# Substitutions in an antibody Fv against a Shewanellaceae methyltransferase domain

The starting design was an antibody Fv modelled against a methyltransferase domain-containing protein from Shewanellaceae, lying across a helix and the neighbouring strands. Nothing was measured for binding: all structures and outcomes here came from structure prediction.

Target sequence: MHHCLVCHGHARYFYQDKKRSYFNCTACGFICSDPNTHLPQSVFKQRLGNEKMKLQAKHATFISTVITEFQKQQAQCLRILNYGYPLDGDLMDKIIGFGHLFFQFNPFDEVDSKMLKQKYDVIINYRVLEHFANPKRDWLLQSRLLKQGGWVIVETQLLNDPAAFNSWHFINDATRISFYQAQTLNYLAELCELSEVFNNGTLIVLKKN

Starting design: VH: EVQLQESGPSLVKPSQTLSLTCSVTGDSVTSNLWSWIRKFPGNKLEYMGYINVIGVTRYHPSLKSRISITRDTSKNQYYLQLNSVTTEDTATYYCARFPSSYWGQGTSVTVSS VL: DIVLTQSPATLSVTPGDSVSLSCRASQSEPGNLHWYQQKSHESPRLLIKYITYRESGIPSRFSGSGSGTDFTLSINSVETEDFGMYFCQQFSENGSTFGGGTKLEIK

Modelled complex:
């Protein structure tokens, strides 16, 4: 019998494939893989890095699209944090072309904890939620790093139907250890004092109260 | 290959307006931060301001009342205008793509009567 | 305005020496920080951007580090082509400023 990593409620055995067992929280809907089946840290970092290298251009395009929408409404300089796998310097240049400040924090490999000593106007989570080993910690940390009235922007894929979990291609990636339903996001937003502004299931926009 | 070239007067009288042009090839003036920087006698650098990808400008506070940065996308050029110059505006003026090594060669401007 | 104080003002070294150039910001959150080299009669050359990211084409003997108010450009095994002026630059909500520079010269 397991405890939910998000709400600490009861998590029950839910599904098993050839490689992993999965547990579903009966209170908030969070699904996690059995910690005993998680990749060793060195293998996890290598595989995650290889995947994120392939996504560098899409990641930068996502951020620039978000920034473009903010810039249409105001000309103010924003402090923007990429929370997840870092972009390379040349892609950062394209984002900085809008005149904002850009910062990076990698929660999977402690590079510079000094980014945790300042606050941000916008925090970006690009295809990263499913890799958090301690999602409650990562969400609460981002809430503390966010300025009053600041924004959390998420690109992810929510599980729409738990009955379809076994055929969901998302679970074939062993670096993905955490899986979210809409009710899980509602719990986390409430916990972090964030209000949902937009959600289409892949793009989620939250504002700090 | 990205190249930047400053052009404009080398001598300007006090109280007049300094006008400089940066001609850009190999990139668009709408694709990055396009900046003006100057180097004073004594090798001090000052970041004067920029025009960004959507045409928003930002200026050094000490210059804000007399500086203007504009662009012409059809000519792929951007411009510096500095009003009411004094001898303290004597410097080498650079246009640059920020942050990068793509800087113009610099143009020396002297402000004197 | 964020004031950047570079030290030392002049650093005399022999080729092969390893050196560190200091840039200290007047505020604890200086924003983005970059390092430039300028040789006589040349335009500035970007070495390091965003504190630690080496620009394409810059030799691996150059590296950047730091956080808060204290930033460092390190040059391992100085070569004769490295002599010249070095500037740090910050970019923040309050604008951008350059440090006063460090002259790296041959002993």
């Amino acid at each position: 019998m397991h405890h939910c990593l998000v709400c600490h409620g009861h998590a029950r055995y839910f599904y098993q494939d050839k490689k992993r067992s999965y547990f579903n929280c009966t209170a908030c809907g969070f699904i996690c893989s059995d910690p005993n089946t998680h990749l060793p840290q060195s293998v996890f970092k290598q595989r995650l890095g290889n995947e994120k290298m392939k996504l560098q251009a899409k990641h930068a395009t996502f951020i620039s699209t978000v920034i473009t929408e903010f810039q249409k409404q105001q000309a103010q300089c924003l402090r923007i944090l990429n929370y997840g796998y870092p972009l390379d310097g040349d892609l950062m240049d394209k984002i900085i072309g809008f005149g904002h400040l850009f910062f990076q924090f990698n929660p999977f490999d402690e590079v510079d904890s000094k980014m945790l000593k300042q606050k941000y106007d916008v925090i970006i989570n690009y295809r990263v939620l499913e890799h958090f080993a301690n999602p409650k910690r990562d969400w609460l940390l981002q809430s503390r790093l966010l300025k009053q009235g600041g924004w959390v922007i998420v690109e992810t894929q929510l599980l729409n139907d738990p009955a379809a979990f076994n055929s969901w291609h998302f679970i074939n990636d062993a670096t993905r250890i955490s899986f979210y339903q809409a009710q899980t996001l509602n719990y986390l937003a409430e916990l972090c004092e964030l209000s949902e502004v937009f959600n289409n299931g892949t793009l989620i926009v939250l504002k700090k109260n | 290959e990205v190249q930047l070239q400053e052009s404009g007067p080398s001598l300007v009288k006090p109280s007049q307006t300094l006008s400089l042009t940066c001609s850009v090839t190999g990139d668009s003036v709408t694709s990055n931060l396009w900046s003006w920087i100057r180097k004073f006698p004594g090798n001090k650098l000052e970041y004067m301001g920029y025009i960004n990808v959507i045409g928003v400008t930002r200026y050094h506070p000490s210059l804000k009342s007399r500086i203007s940065i504009t662009r012409d996308t059809s000519k792929n050029q951007y411009y510096l205008q500095l009003n009411s110059v004094t001898t303290e505006d004597t410097a080498t003026y650079y246009c640059a793509r920020f942050p990068s090594s793509y800087w113009g060669q610099g143009t020396s401007v002297t402000v004197s009567s | 305005d964020i004031v950047l104080t570079q030290s030392p003002a002049t650093l005399s070294v022999t080729p092969g020496d390893s050196v560190s150039l200091s840039c200290r910001a007047s505020q604890s959150e200086p924003g983005n920080l970059h390092w430039y080299q300028q040789k006589s009669h040349e335009s500035p050359r970007l070495l390091i951007k965003y504190i630690t990211y080496r620009e394409s084409g810059i030799p691996s003997r150059f590296s950047g580090s730091g956080s808060g108010t204290d930033f460092t450009l390190s040059i391992n095994s100085v070569e004769t082509e490295d002599f010249g002026m070095y500037f740090c630059q910050q970019f923040s909500e309050n604008g951008s400023t350059f440090g006063g520079g460090t002259k790296l010269e041959i002993k």

Numbering is sequential along each chain. Binder residues are marked VH or VL, and unmarked residues belong to the target.

VH CDR-H2 sat at the helix's end, around Gly97 and Phe98. VL CDR-L2 and the adjacent framework lay along Gly89 to Ile96, while CDR-L3 reached Cys77, Arg79 and Leu101. Each mutant was compared with its parent, the best design at that point.

## VL glutamate 29 to tryptophan

With VL glutamate 29 changed to tryptophan, predicted affinity worsened sharply. The CDR-L1 glutamate had rested against Gln118, whereas the mutant could not be placed reliably on the target. A bulky ring may have suited this polar edge near Arg79 poorly. The parent was kept.

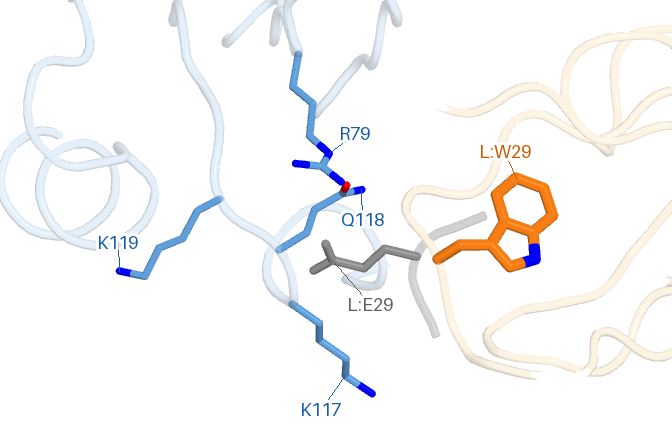
VL glutamate 29 to tryptophan near Arg79 and Gln118, with the old side chain gray, the new one orange and target residues blue. Throughout, dashed lines are the polar contacts of just the one model drawn; the description keeps to bonds found in a majority of the models.

## VH asparagine 32 to tyrosine

The mutant bearing VH asparagine 32 to tyrosine was predicted to engage the target more tightly than the parent. The CDR-H1 asparagine had only grazed Asp93 and Gly97, but tyrosine packed against Asp93 and Lys94. Its longer side chain probably closed a gap to the helix. This mutant became the parent.

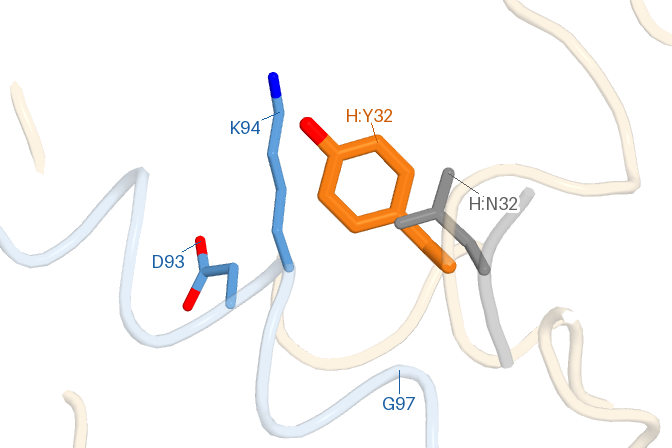
VH asparagine 32 to tyrosine, with Asp93, Lys94 and Gly97.

## VH proline 99 to valine and VL tyrosine 53 to tryptophan

Where VH proline 99 became valine and VL tyrosine 53 became tryptophan, computed affinity slipped. In CDR-H3, valine kept little of the proline's contact with Asp93. In CDR-L2, tryptophan lay against Gly89, giving up the tyrosine's packing on Met92 and hydrogen bond to Gln104. CDR-L1 also lost hydrogen bonds to Arg79 and the Phe102 backbone. Either substitution could have been responsible, and neither was kept.

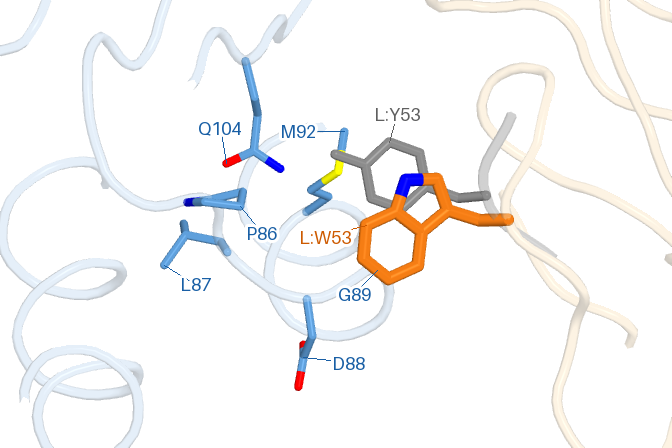
VL tyrosine 53 to tryptophan, with Gly89, Met92 and Gln104.

## VH asparagine 52 to leucine

With VH asparagine 52 changed to leucine, the binder's modelled hold loosened. The CDR-H2 asparagine had packed on Phe98 and hydrogen-bonded to its backbone. Leucine packed on Phe98 and Gly99 but could not make that bond. Exposed carbonyls at a helix end welcome a donor, which may explain the preference for asparagine. The parent stayed.

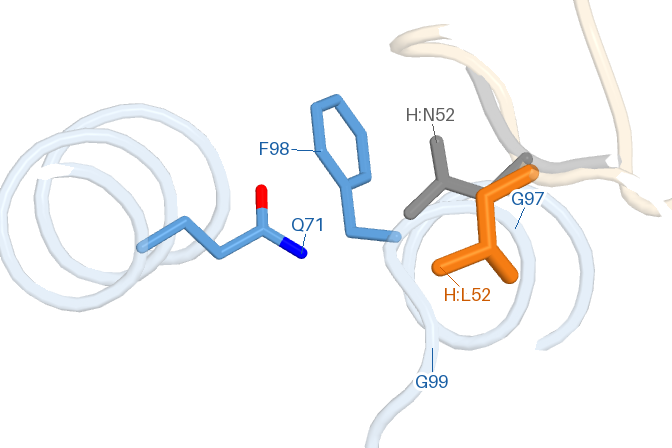
VH asparagine 52 to leucine, with Gly97, Phe98 and Gly99.

## VH tyrosine 32 to glutamate and VL tyrosine 53 to aspartate

Changing VH tyrosine 32 to glutamate and VL tyrosine 53 to aspartate worsened predicted affinity greatly. The tyrosines had covered Asp93, Lys94 and Met92, and the mutant had no dependable pose. Trading aromatic rings for negative charges near an acidic helix face plausibly cost packing and added repulsion, though each substitution's share was unknown. Both were dropped.

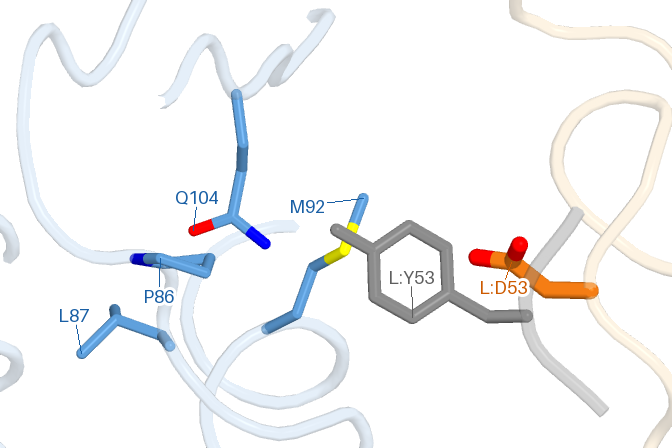
VL tyrosine 53 to aspartate, with Leu87, Met92 and Gln104.

## VH tyrosine 50 to leucine

The mutant bearing VH tyrosine 50 to leucine was expected to engage the target about as tightly as the parent. This CDR-H2 tyrosine had only brushed Gly99, and leucine made no consistent contact, so there was probably little to lose. New contacts elsewhere, including a salt bridge from VH Arg97 to Asp93, brought no net gain. The parent was retained.

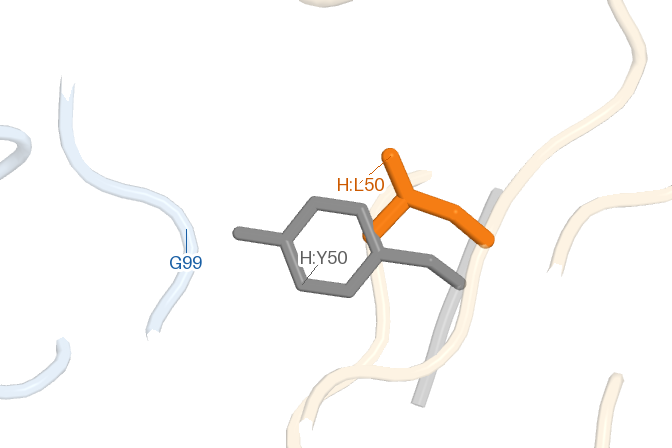
VH tyrosine 50 to leucine, with Gly99.

## VH leucine 33 to threonine and VH valine 53 to isoleucine

Where VH leucine 33 became threonine and VH valine 53 became isoleucine, predicted affinity fell steeply. The CDR-H1 leucine had packed on Ile96 and Gly97, while threonine bonded to the Gly97 and Phe98 backbone. In CDR-H2, isoleucine packed on Gln71 and Phe98 but lacked the valine's main-chain bond to Gly97. That bond had switched loops, and VH Tyr32 left Asp93, suggesting a less favorable seating on the helix. Neither substitution was tested alone or kept.

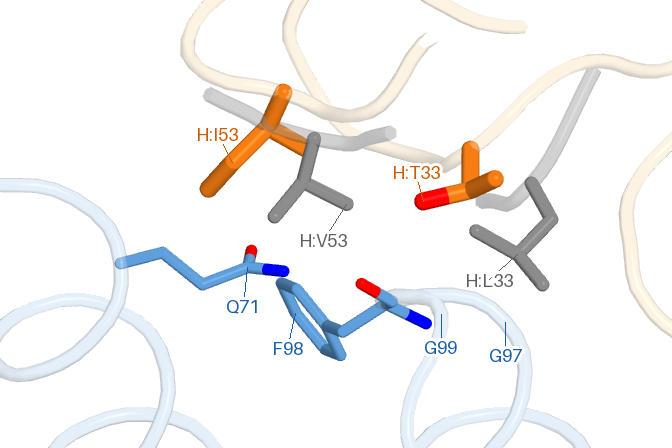
VH leucine 33 to threonine and VH valine 53 to isoleucine, with Gln71, Gly97, Phe98 and Gly99, the old binder overlaid on the new pose.

## VL lysine 49 to arginine

With VL lysine 49 changed to arginine, the modelled hold tightened. This framework position kept its salt bridge to Asp93 but stopped packing on Gly89 and Asp93. Meanwhile, Asp90 gained a hydrogen bond from VH Tyr32 and a salt bridge from VH Arg97, and VH Tyr50 bonded to the Gly99 backbone. Since lysine is also positive, the benefit may have come from arginine's shape letting VH settle against the helix. This mutant became the parent.

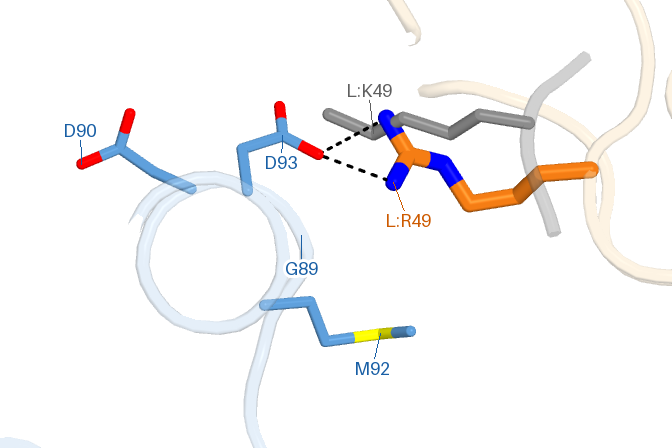
VL lysine 49 to arginine, with Gly89, Asp90, Met92 and Asp93.

## VH tyrosine 32 to asparagine and VL proline 30 to isoleucine

After VH tyrosine 32 was returned to asparagine and VL proline 30 changed to isoleucine, computed affinity was much worse. Asparagine lost the tyrosine's bond to Asp90 and barely reached Asp93 and Lys94. VH Arg97 also let go of Asp90. In CDR-L1, both proline and isoleucine only skimmed the target. The result agreed with the earlier preference for VH Tyr32, although the isoleucine may have contributed. The parent stayed.

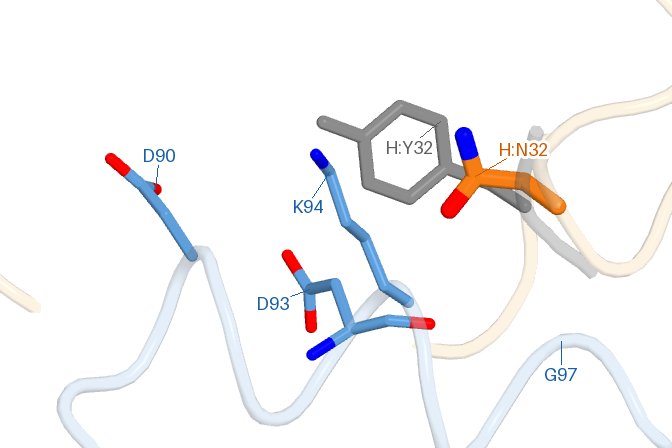
VH tyrosine 32 to asparagine, with Asp90, Asp93 and Lys94.

## VH arginine 97 to tyrosine

The mutant bearing VH arginine 97 to tyrosine was predicted to engage the target far less tightly than the parent. The CDR-H3 arginine had formed salt bridges with Asp90 and Asp93, whereas tyrosine scarcely met Asp93. The bond from VH Tyr32 to Asp90 also disappeared. A neutral ring apparently could not replace a positive charge spanning these aspartates. The arginine was kept.

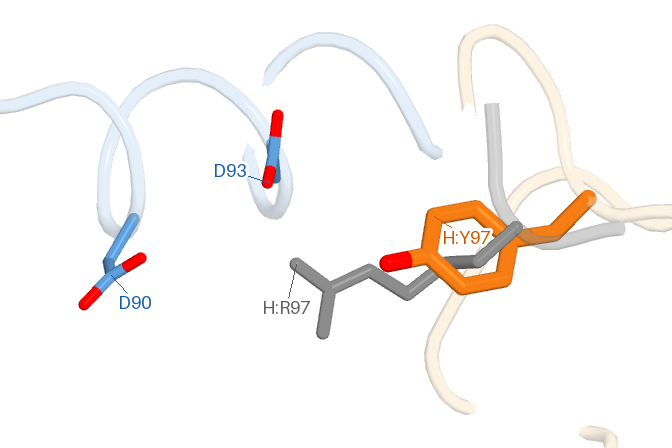
VH arginine 97 to tyrosine, with Asp90 and Asp93.

## VL glycine 31 to isoleucine and VL arginine 49 to lysine

Where VL glycine 31 became isoleucine and VL arginine 49 reverted to lysine, expected affinity slipped. The CDR-L1 isoleucine, like the glycine, only grazed Phe103. Lysine paired with Asp90 as well as Asp93, but the pose shifted, VH Arg97 lost its bridges to both, and VH Tyr32 lost its bond to Asp90. Lysine may have competed for the aspartates, though added bulk at VL position 31 could also have moved the binder. Both were dropped.

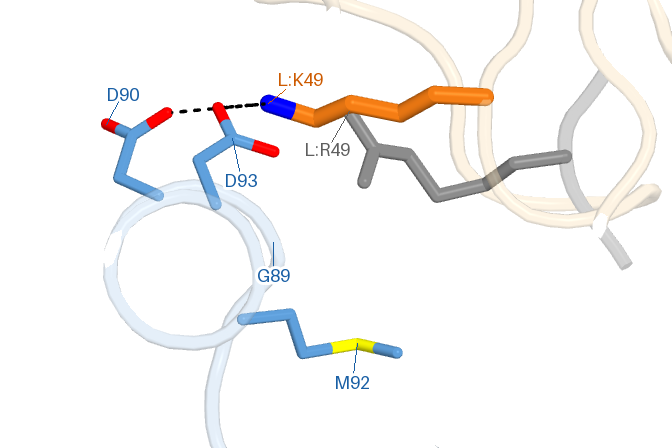
VL arginine 49 to lysine, with Gly89, Asp90 and Asp93.

## VH isoleucine 54 to aspartate and VH phenylalanine 98 to tyrosine

With VH isoleucine 54 changed to aspartate and VH phenylalanine 98 to tyrosine, the predicted hold tightened. In CDR-H2, aspartate hydrogen-bonded to Gln71, where isoleucine had only packed. In CDR-H3, tyrosine packed on Ile96, which phenylalanine had hardly reached. A polar partner for the glutamine amide and better cover for Ile96 were both plausible gains, but they could not be separated. This mutant became the parent.

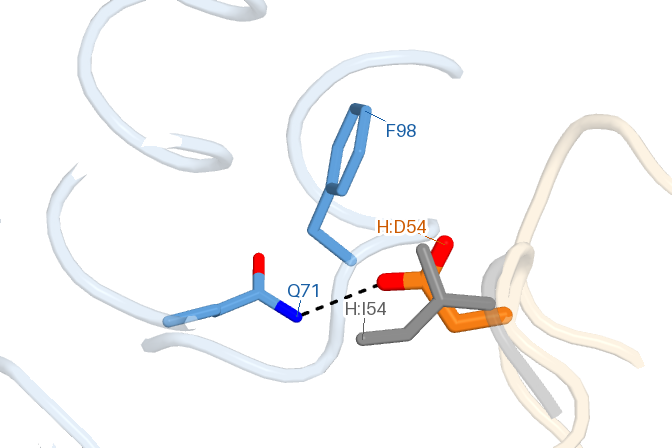
VH isoleucine 54 to aspartate, with Gln71 and Phe98.

## VH arginine 97 to histidine and VL phenylalanine 91 to tyrosine

Changing VH arginine 97 to histidine and VL phenylalanine 91 to tyrosine worsened modelled affinity considerably. Histidine, shorter and mostly uncharged, packed on Asp93 without the arginine's salt bridges. The CDR-L3 tyrosine kept the phenylalanine's contact with Leu101 and added a bond to the Gly99 backbone. Given the earlier result at VH position 97, losing arginine was the likelier cause. The parent was retained.

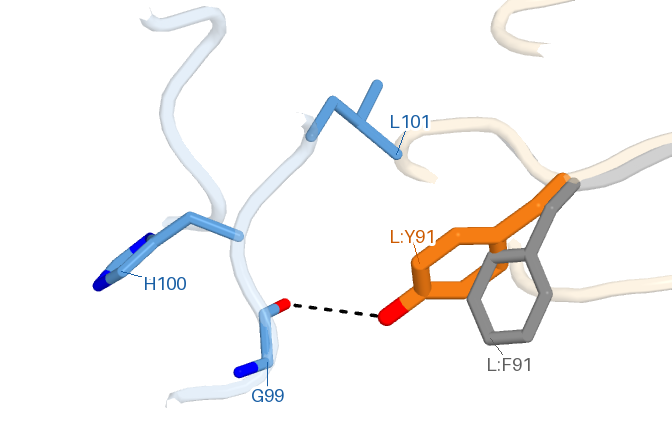
VL phenylalanine 91 to tyrosine, with Gly99, His100 and Leu101.

## VH asparagine 52 to aspartate and VL arginine 49 to histidine

The mutant bearing VH asparagine 52 to aspartate and VL arginine 49 to histidine was predicted to engage the target much less tightly than the parent. Aspartate, which like leucine lacks a side-chain donor, lost the bond to the Phe98 backbone. Histidine packed on Gly89 instead of pairing with Asp93. The pose shifted and VH Tyr32 left Asp90. Either loss could have mattered, and neither substitution was kept.

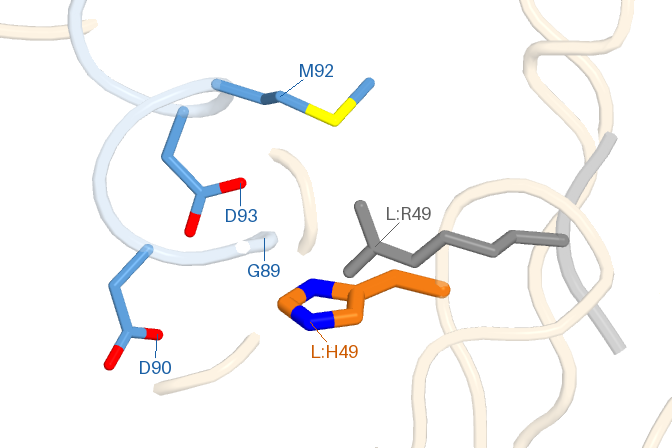
VL arginine 49 to histidine, with Gly89, Asp90 and Asp93.

## The final design and what the target wants

The best design carried VH asparagine 32 to tyrosine, VH isoleucine 54 to aspartate, VH phenylalanine 98 to tyrosine and VL lysine 49 to arginine. It was predicted to bind far better than the starting design, with a confidently modelled interface.

Final design: VH: EVQLQESGPSLVKPSQTLSLTCSVTGDSVTSYLWSWIRKFPGNKLEYMGYINVDGVTRYHPSLKSRISITRDTSKNQYYLQLNSVTTEDTATYYCARYPSSYWGQGTSVTVSS VL: DIVLTQSPATLSVTPGDSVSLSCRASQSEPGNLHWYQQKSHESPRLLIRYITYRESGIPSRFSGSGSGTDFTLSINSVETEDFGMYFCQQFSENGSTFGGGTKLEIK

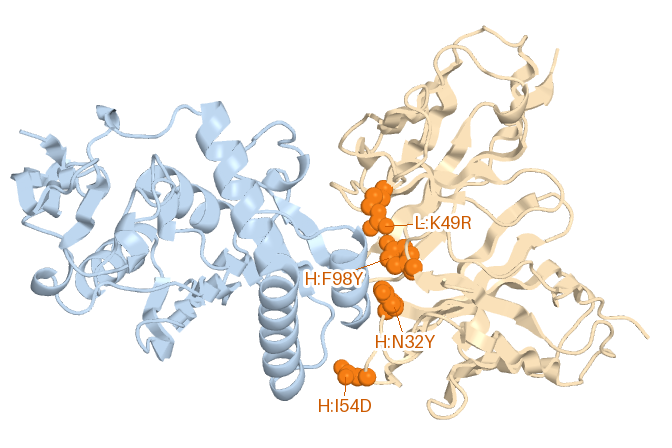
The final complex, with the target pale blue, the binder pale orange and side chains that differ from the start as orange spheres.

The predictions favored arginines at VH 97 and VL 49 facing the acidic patch of Asp90 and Asp93, with VH Tyr32 lying along the helix and bonding to Asp90. At the helix end, they favored a side-chain donor, VH Asn52, for the Phe98 backbone, while VH Val53 held Gly97. VH Asp54 against Gln71 and VH Tyr98 against Ile96 were favored as a pair.

In the final model, VL Tyr50 covered Met92, Phe103 and Met115, VL Tyr53 bonded to Asp112, and VL Phe91 covered Leu101. VL Glu29 and VL Glu93 paired with Arg79. VH position 50 tolerated leucine when tested.

The predictions argued against removing either arginine or the VH Asn52 donor, and against tryptophan at VL 29. On the evidence of paired substitutions only, they also disfavored acids at VH 32 and VL 53, and extra contacts that came at the cost of the network around Asp90 and Asp93.